The target is a glyoxalase-like domain protein from Streptomyces. The site considered here is formed mainly by its β-strands, which present aliphatic and aromatic side chains interspersed with polar ones, and by the loops that border them.

The target sequence is: MTGIVATTAMVRDLTRSASWYCEVLDLQFIREFTVDGAVWGVVLHDRDADFVIVLQDLSTVPGVRDLHGSRPLVLNAPSRETVENLAGRFGGLGLDPRGPVTDPDGTVVDVVDPDGIILRVRHVTSPPDTGFQGVAYDADGTVTGIYATPALDVATP

The starting design is a minibinder of 72 residues: SKREELLRRVKDMLIFLDQLAKFFLERFPDDGLTVEKEVEESEDGKEVTVTLIIRDKNGNVVLENTVPFEMS

The predicted pose of the binder on its target:
Amino acid sequence: MTGIVATTAMVRDLTRSASWYCEVLDLQFIREFTVDGAVWGVVLHDRDADFVIVLQDLSTVPGVRDLHGSRPLVLNAPSRETVENLAGRFGGLGLDPRGPVTDPDGTVVDVVDPDGIILRVRHVTSPPDTGFQGVAYDADGTVTGIYATPALDVATP
Amino acid sequence: SKREELLRRVKDMLIFLDQLAKFFLERFPDDGLTVEKEVEESEDGKEVTVTLIIRDKNGNVVLENTVPFEMS
Repeated sequence: MTGIVATTAMVRDLTRSASWYCEVLDLQFIREFTVDGAVWGVVLHDRDADFVIVLQDLSTVPGVRDLHGSRPLVLNAPSRETVENLAGRFGGLGLDPRGPVTDPDGTVVDVVDPDGIILRVRHVTSPPDTGFQGVAYDADGTVTGIYATPALDVATP
Repeated sequence: SKREELLRRVKDMLIFLDQLAKFFLERFPDDGLTVEKEVEESEDGKEVTVTLIIRDKNGNVVLENTVPFEMS
């Protein structure tokens, strides 16, 4: 069974963020965890896709600055249509999404959660049926080439 | 002391991570999940890192939760 996907985000307000993710992604709030009478974390679940988001209260780790709040949470969608439908939903909710952007490599849309964490939903057009693909970029982040033979000498089983 | 308070917070985090691991084991009982927990202390004793890793039967990471703590 290769379907379990989980990710963790540290958030400033569990109730606010749980409500946001449930509304934005149509998730179910199925579990909370209490330590000494305080809720430390929650589980949000997409029943149909075996997808889990764990939200953890940032205050439970008082020495941590939320630099991880700027890292994207990336969700893979099964189709371009799913990305486009979600982008419409984000717009309808007033979330000011970035995208959708579609090119030969796929489709992506981004929204920003209440803590500034980027939620990225993407569909990737299947690469060639080869096992390896190298991608070269210039300094501006533009793709300049694709190559089939690894530059690194990585030992493989 | 400040170190005693740090270790108390680490203990509370381990309670939370145990509950989280138990959730995954109960919710996905047929996936052969394994749970790994580590507590690592820095050489100067001022930082503790607690890591929870859940892997499926093929060794793939299903969840990694790494929580750093600092002595204030």

The binder meets the site with its first helix, the loop that follows it and its third strand. The helix lies across target residues Ile30, Phe33, Trp40 and Val54, the loop covers the target's Ile4, and the strand runs past the target's Ala6 towards Met10 and Val61. All structures and outcomes described here are computed rather than measured. Each step makes one change to the template, meaning the best design so far, and is judged against it.

Modeling suggests that, upon the change E70M, the binder retains about the same affinity for the target. Glu70, on the binder's third strand, only grazes the target's Gly63, and methionine makes similarly marginal contact with the neighbouring Pro62. The position is probably too peripheral for a hydrophobic side chain to bury much surface. The starting design remains the template.

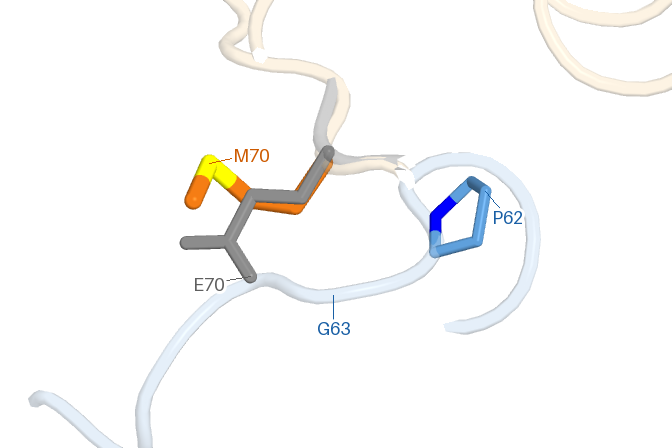
The E70M change beside target Pro62 and Gly63, with the old side chain in gray, the new one in orange and target residues in blue. The close-ups each come from a single predicted structure, whose polar contacts are dashed; the description keeps to bonds found in a majority of the models.

Scoring L20I suggests essentially unchanged binding to the target. In the binder's helix, Leu20 rests against target Phe33 and Val54. Isoleucine, which branches closer to the backbone, keeps only the Phe33 contact, while binder Phe28 and Leu63 gain contacts with target Asp50 and Thr8, respectively. These small shifts may offset one another, and the template keeps leucine.

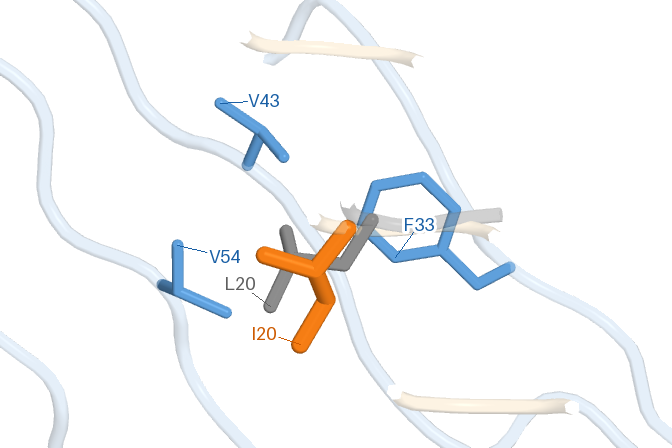
The L20I change with target residues Phe33, Val43 and Val54.

The predicted outcome of V67Y for engagement of the target is an improvement. Val67, on the binder's third strand, touches target Met10 and Val61. Tyrosine gives up Met10 but keeps Val61, and both lies against target Gln56 and hydrogen bonds to it. Binder Asn65 meanwhile moves its hydrogen bond from Gln56 to target Thr8. A ring bearing a hydroxyl plausibly suits this partly polar patch better than a small aliphatic group does. V67Y is carried forward.

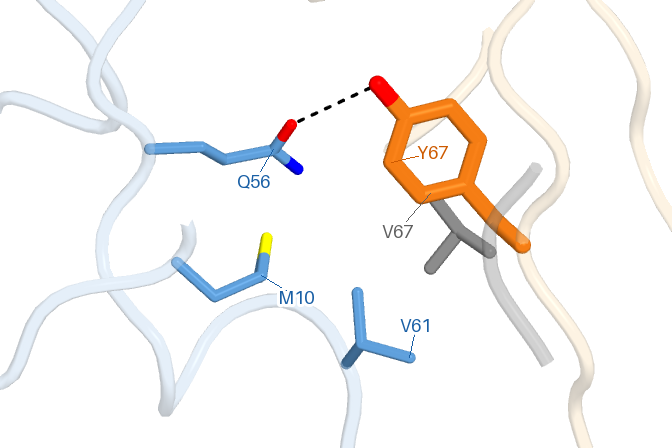
The V67Y change among target residues Met10, Gln56 and Val61.

For binding to the target, L63G is predicted to be very harmful. In the template, Leu63 of the binder's third strand sits against target Ala6 and Thr7. The glycine variant cannot be placed reliably on the target, so its contacts are unknown. Removing the side chain probably costs hydrophobic packing, and glycine's flexibility may also loosen the strand. Leucine stays.

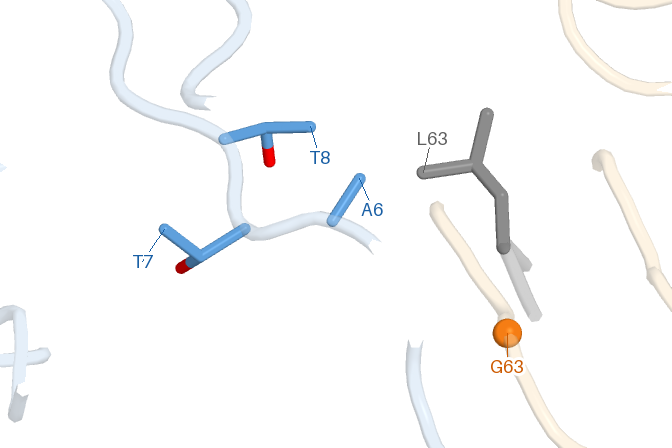
The L63G change next to target Ala6, Thr7 and Thr8.

Once R27Y is introduced, the design is expected to bind more tightly. Arg27, at the end of the binder's helix, hydrogen bonds to target His45, whereas tyrosine lies against both His45 and Ile30. Farther away, binder Tyr67 gains contact with target Met10, and binder Pro68 with target Val64. The ring may cover the histidine and its aliphatic neighbour better than a flexible, charged chain can. R27Y joins V67Y in the template.

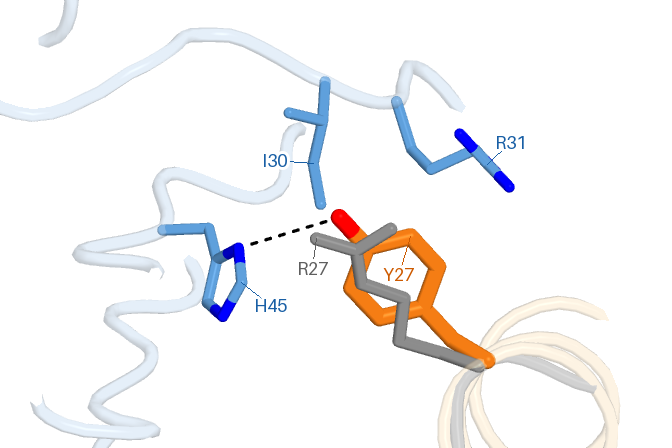
The R27Y change with target residues Ile30, Arg31 and His45.

Modeling suggests that, upon the change Y27I, the binder loses affinity for the target. Where tyrosine meets target Ile30 and His45, isoleucine only brushes Ile30. The binder's third strand also loses contacts with target Thr7, Met10 and Val64. Hydrophobicity alone therefore seems insufficient at this position, where the reach and flat shape of the ring are likely to matter. The template keeps Tyr27.

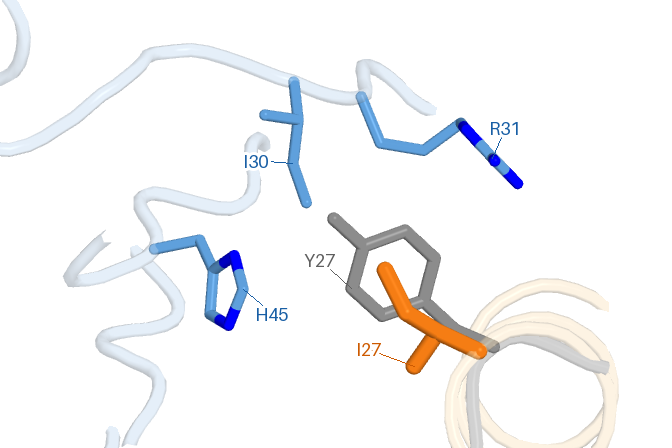
The Y27I change with target residues Ile30, Arg31 and His45.

Scoring V62F suggests little difference in binding to the target. Val62, on the binder's third strand, touches target Ile4, and phenylalanine extends this contact to Ala6. Binder Phe69 also gains contact with target Pro62, but the binder's loop residues Asp31 and Leu33 lose theirs with Ile4. The larger side chain appears to redistribute packing without a net gain, and it is not adopted.

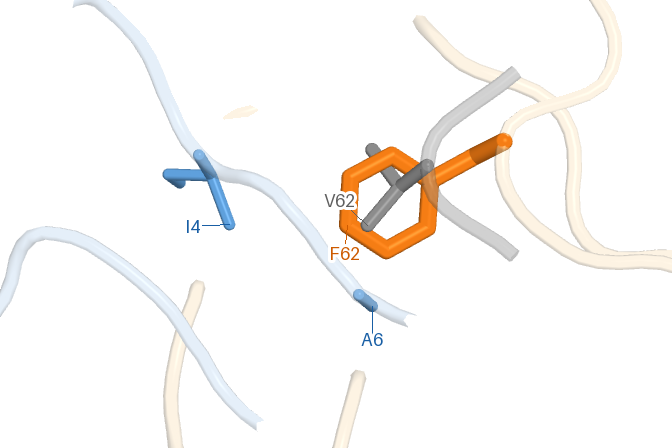
The V62F change beside target Ile4 and Ala6.

The computed outcome of Q19F for engagement of the target is a large loss. Gln19, in the binder's helix, lies against target Phe33 and hydrogen bonds to the backbone of Thr34. Phenylalanine keeps the Phe33 contact and adds target Val35, but cannot form that bond. The extra nonpolar contact seems a poor exchange for satisfying a polar group of the target's main chain. Glutamine is retained.

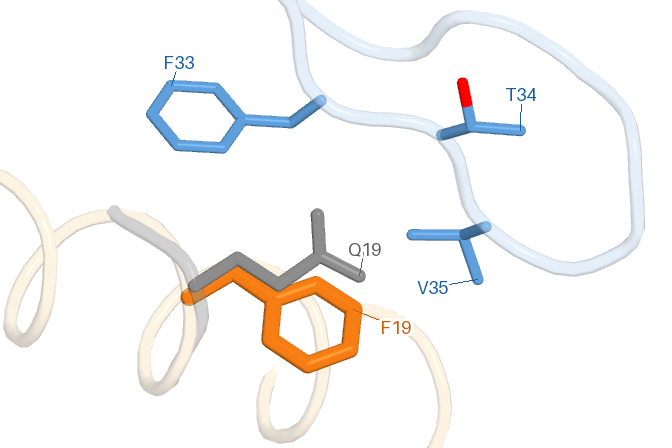
The Q19F change alongside target Phe33, Thr34 and Val35.

For binding to the target, F23K is modeled as severely harmful. Phe23 of the binder's helix nestles among target Ile30, Arg31, Phe33 and Val43, while the lysine variant yields no trustworthy arrangement of the complex. A likely explanation is that lysine removes a broad aromatic surface and brings a positive charge into a largely nonpolar patch beside the target's Arg31. The change is set aside.

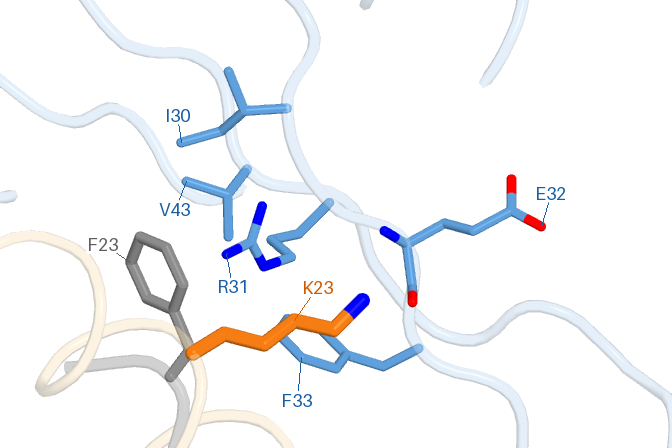
The F23K variant laid onto the template's pose, with target Ile30, Arg31, Glu32, Phe33 and Val43.

Once N65T is introduced, predicted binding is neither appreciably tighter nor weaker. Asn65, on the binder's third strand, hydrogen bonds to target Thr8, whereas threonine scarcely reaches Thr8 or Gln56. Binder Pro68 also loses contact with target Val64. This hydrogen bond may contribute little, or threonine's preference for strands may compensate for its loss. Asn65 remains in the template.

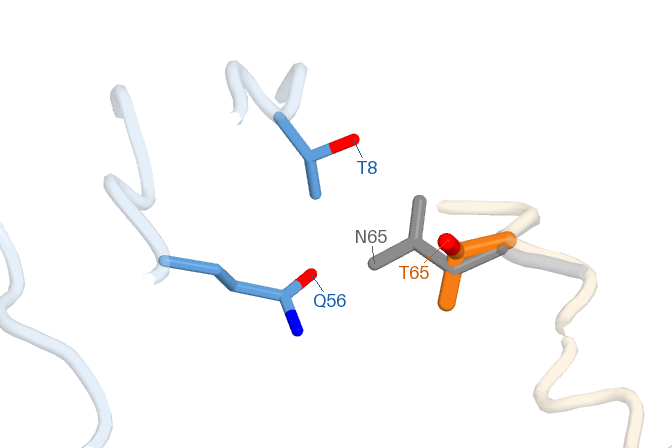
The N65T change near target Thr8 and Gln56.

Modeling suggests that, upon the change D12F, the binder keeps roughly its former affinity. Asp12, in the binder's helix, contacts target Val35 and Trp40, and in the starting design it lies near the similarly charged Asp36 of the target. Phenylalanine touches all of these, and binder Phe24 gains contact with target Val52. Removing the charge and adding bulk apparently bring no net benefit, so the template is unchanged.

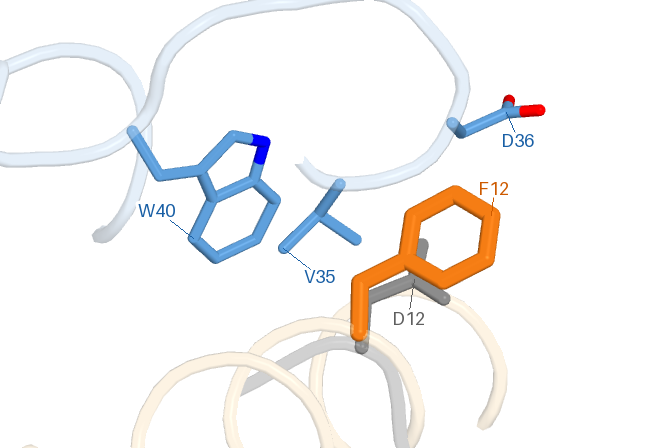
The D12F change with target residues Val35, Asp36 and Trp40.

Scoring L63N suggests much poorer binding to the target. Asparagine trades the leucine's packing against target Ala6 and Thr7 for a hydrogen bond to Thr8. Together with the glycine variant, this implies that binder position 63 needs nonpolar bulk, for which a polar side chain of similar size is no substitute even when it finds a partner. Leu63 is kept.

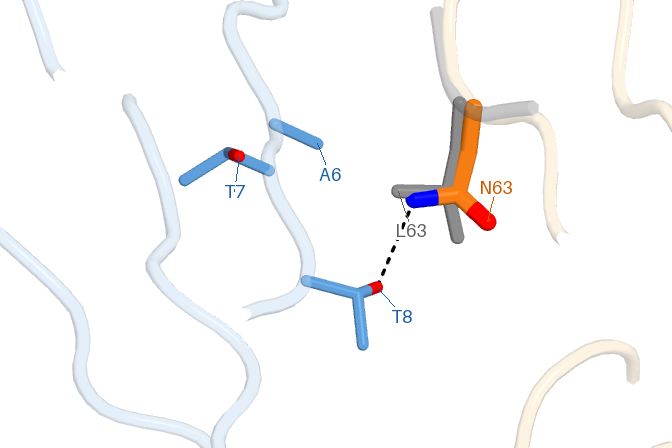
The L63N change next to target Ala6, Thr7 and Thr8.

The predicted outcome of D12R for engagement of the target is an improvement. Arginine preserves the aspartate's contacts with target Val35 and Trp40 and adds a salt bridge to Asp36. Elsewhere, binder Tyr67 and Phe69 replace binder Arg9 against target Pro62, and the third strand loses contact with target Met10 and Val64. Since phenylalanine also removes the negative charge but brings no gain, the benefit probably comes from supplying the opposite one. D12R enters the template alongside R27Y and V67Y.

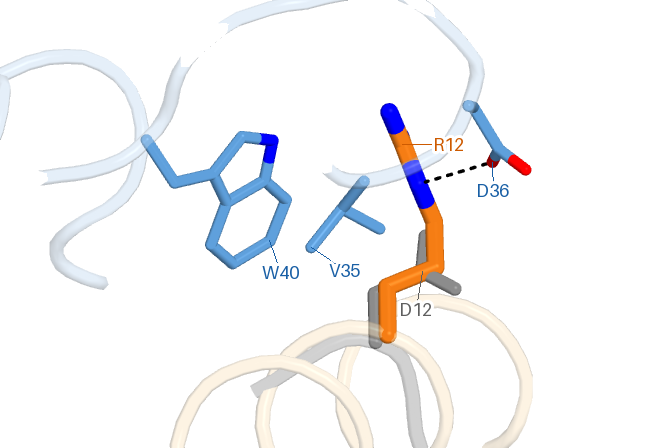
The D12R change with target residues Val35, Asp36 and Trp40.

For binding to the target, L20I is predicted to be inconsequential on this template as well. Isoleucine again holds target Phe33 and lets go of Val54, while binder Phe24 shifts from target Val54 to Val52. The agreement between the two backgrounds suggests that this hydrophobic patch accommodates either isomer. Leucine stays in place.

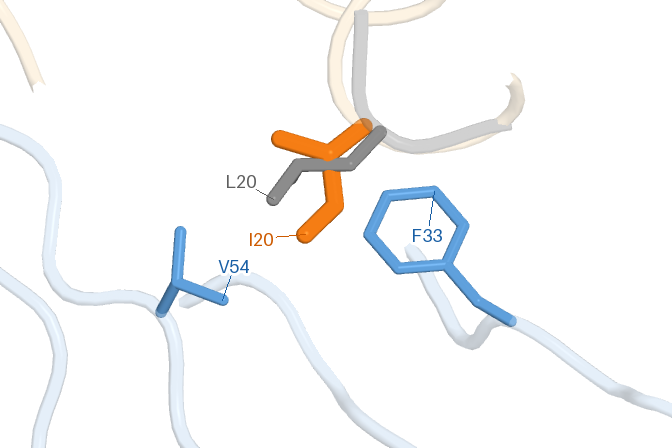
The L20I change beside target Phe33 and Val54.

Once M13Y is introduced, the design is expected to become a weaker binder. Met13, in the binder's helix, rests on target Trp40. Tyrosine keeps that contact, reaches target Val61 and hydrogen bonds to Gln56. The binder's strand gains interactions too, including hydrogen bonds from Asn65 to target Gln56 and between the backbones of Val62 and target Ala6. However, binder Tyr67 loses both its packing and its bond with Gln56, and binder Arg12 leaves target Val35. Competition between the tyrosines for Gln56 may outweigh the additions. Methionine is retained.

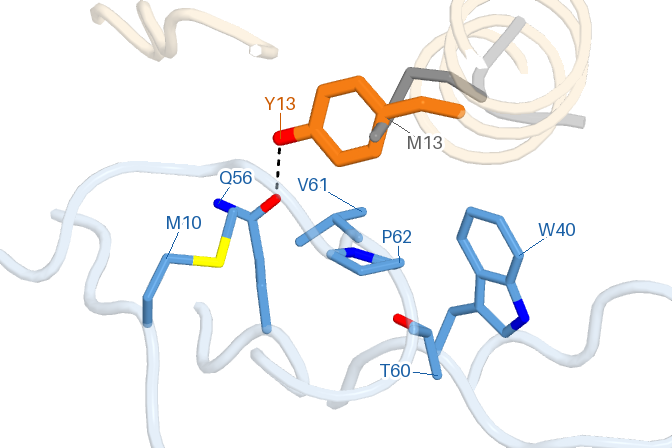
The M13Y change among target Met10, Trp40, Gln56, Thr60, Val61 and Pro62.

Modeling suggests that, upon the change D31E, the binder's affinity stays about the same. Either acidic residue in this binder loop touches target Ile4. The longer glutamate also approaches the target's Asp50, but the like charges carry no evident penalty, perhaps because solvent screens them. The template keeps Asp31.

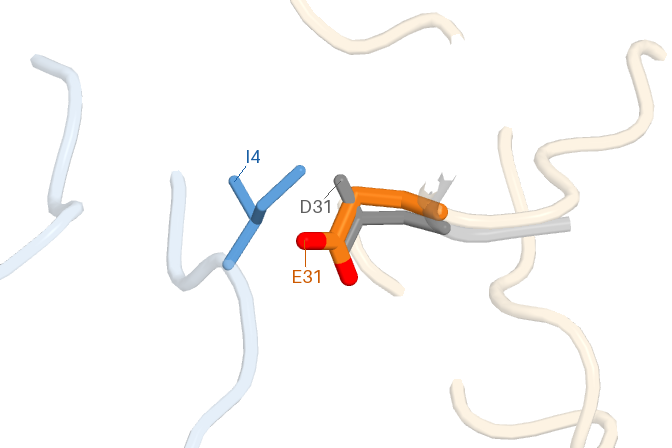
The D31E change beside target Ile4.

Scoring F16L suggests far poorer binding to the target. Phe16, in the binder's helix, spans target Phe33, Trp40, Gly41 and Gln56, whereas leucine touches only Val35 and Trp40. Its neighbours rearrange: binder Arg12 and Met13 lose target Trp40, and binder Gln19 loses target Phe33. New contacts, including a hydrogen bond from Gln19 to Trp40, do not appear to compensate. The ring probably both fills this part of the site and seats the surrounding helix, and Phe16 is kept.

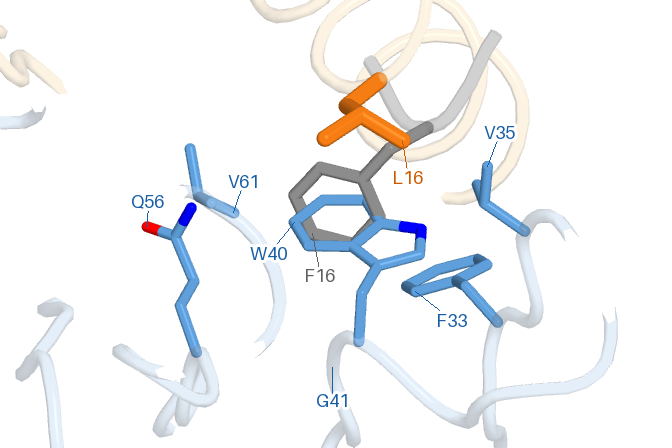
The F16L change among target Phe33, Val35, Trp40, Gly41, Gln56 and Val61.

The best design of the series carries D12R, R27Y and V67Y. It is predicted to bind far better than the starting design, and its interface is modeled with confidence.

Its sequence is: SKREELLRRVKRMLIFLDQLAKFFLEYFPDDGLTVEKEVEESEDGKEVTVTLIIRDKNGNVVLENTYPFEMS

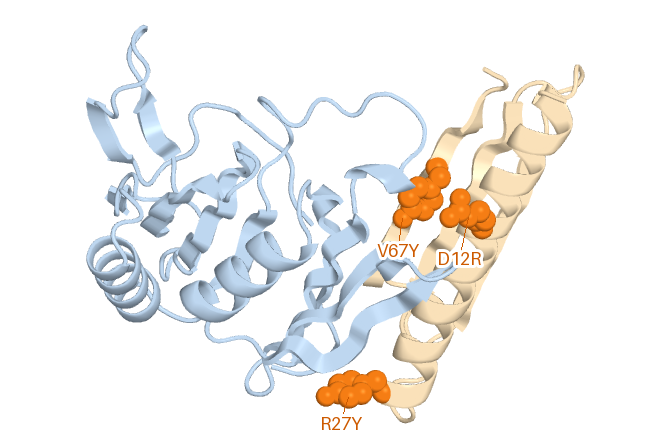
The final complex, with the target in pale blue, the binder in pale orange and the side chains introduced by D12R, R27Y and V67Y as orange spheres.

Taken together, the predictions favor a binder whose helix presents aromatic rings at positions 16 and 23 to the surface around the target's Phe33, with a glutamine at position 19 to hydrogen bond to the backbone of target Thr34. On the binder's third strand, they favor a nonpolar side chain such as leucine at position 63, over target Ala6 and Thr7. These positions appear to carry the interface. Around them, predicted binding benefits from side chains matched to the local chemistry: arginine at position 12 opposite target Asp36, tyrosine at 67 against target Gln56, and tyrosine at 27 against target Ile30 and His45, where it also hydrogen bonds to the histidine in the final model.

Binder positions 20, 31, 62, 65 and 70 tolerate the substitutions tried, without predicted gain. The models disfavor replacing the rings at 16 or 27 with smaller aliphatic groups, placing lysine at 23, making 63 polar or removing its side chain, and exchanging the hydrogen bond at 19 for hydrophobic bulk. They also disfavor tyrosine at 13, where methionine leaves target Gln56 available to binder Tyr67. Additional contact is thus no assurance of better predicted binding to this target, particularly when it displaces a well-matched interaction.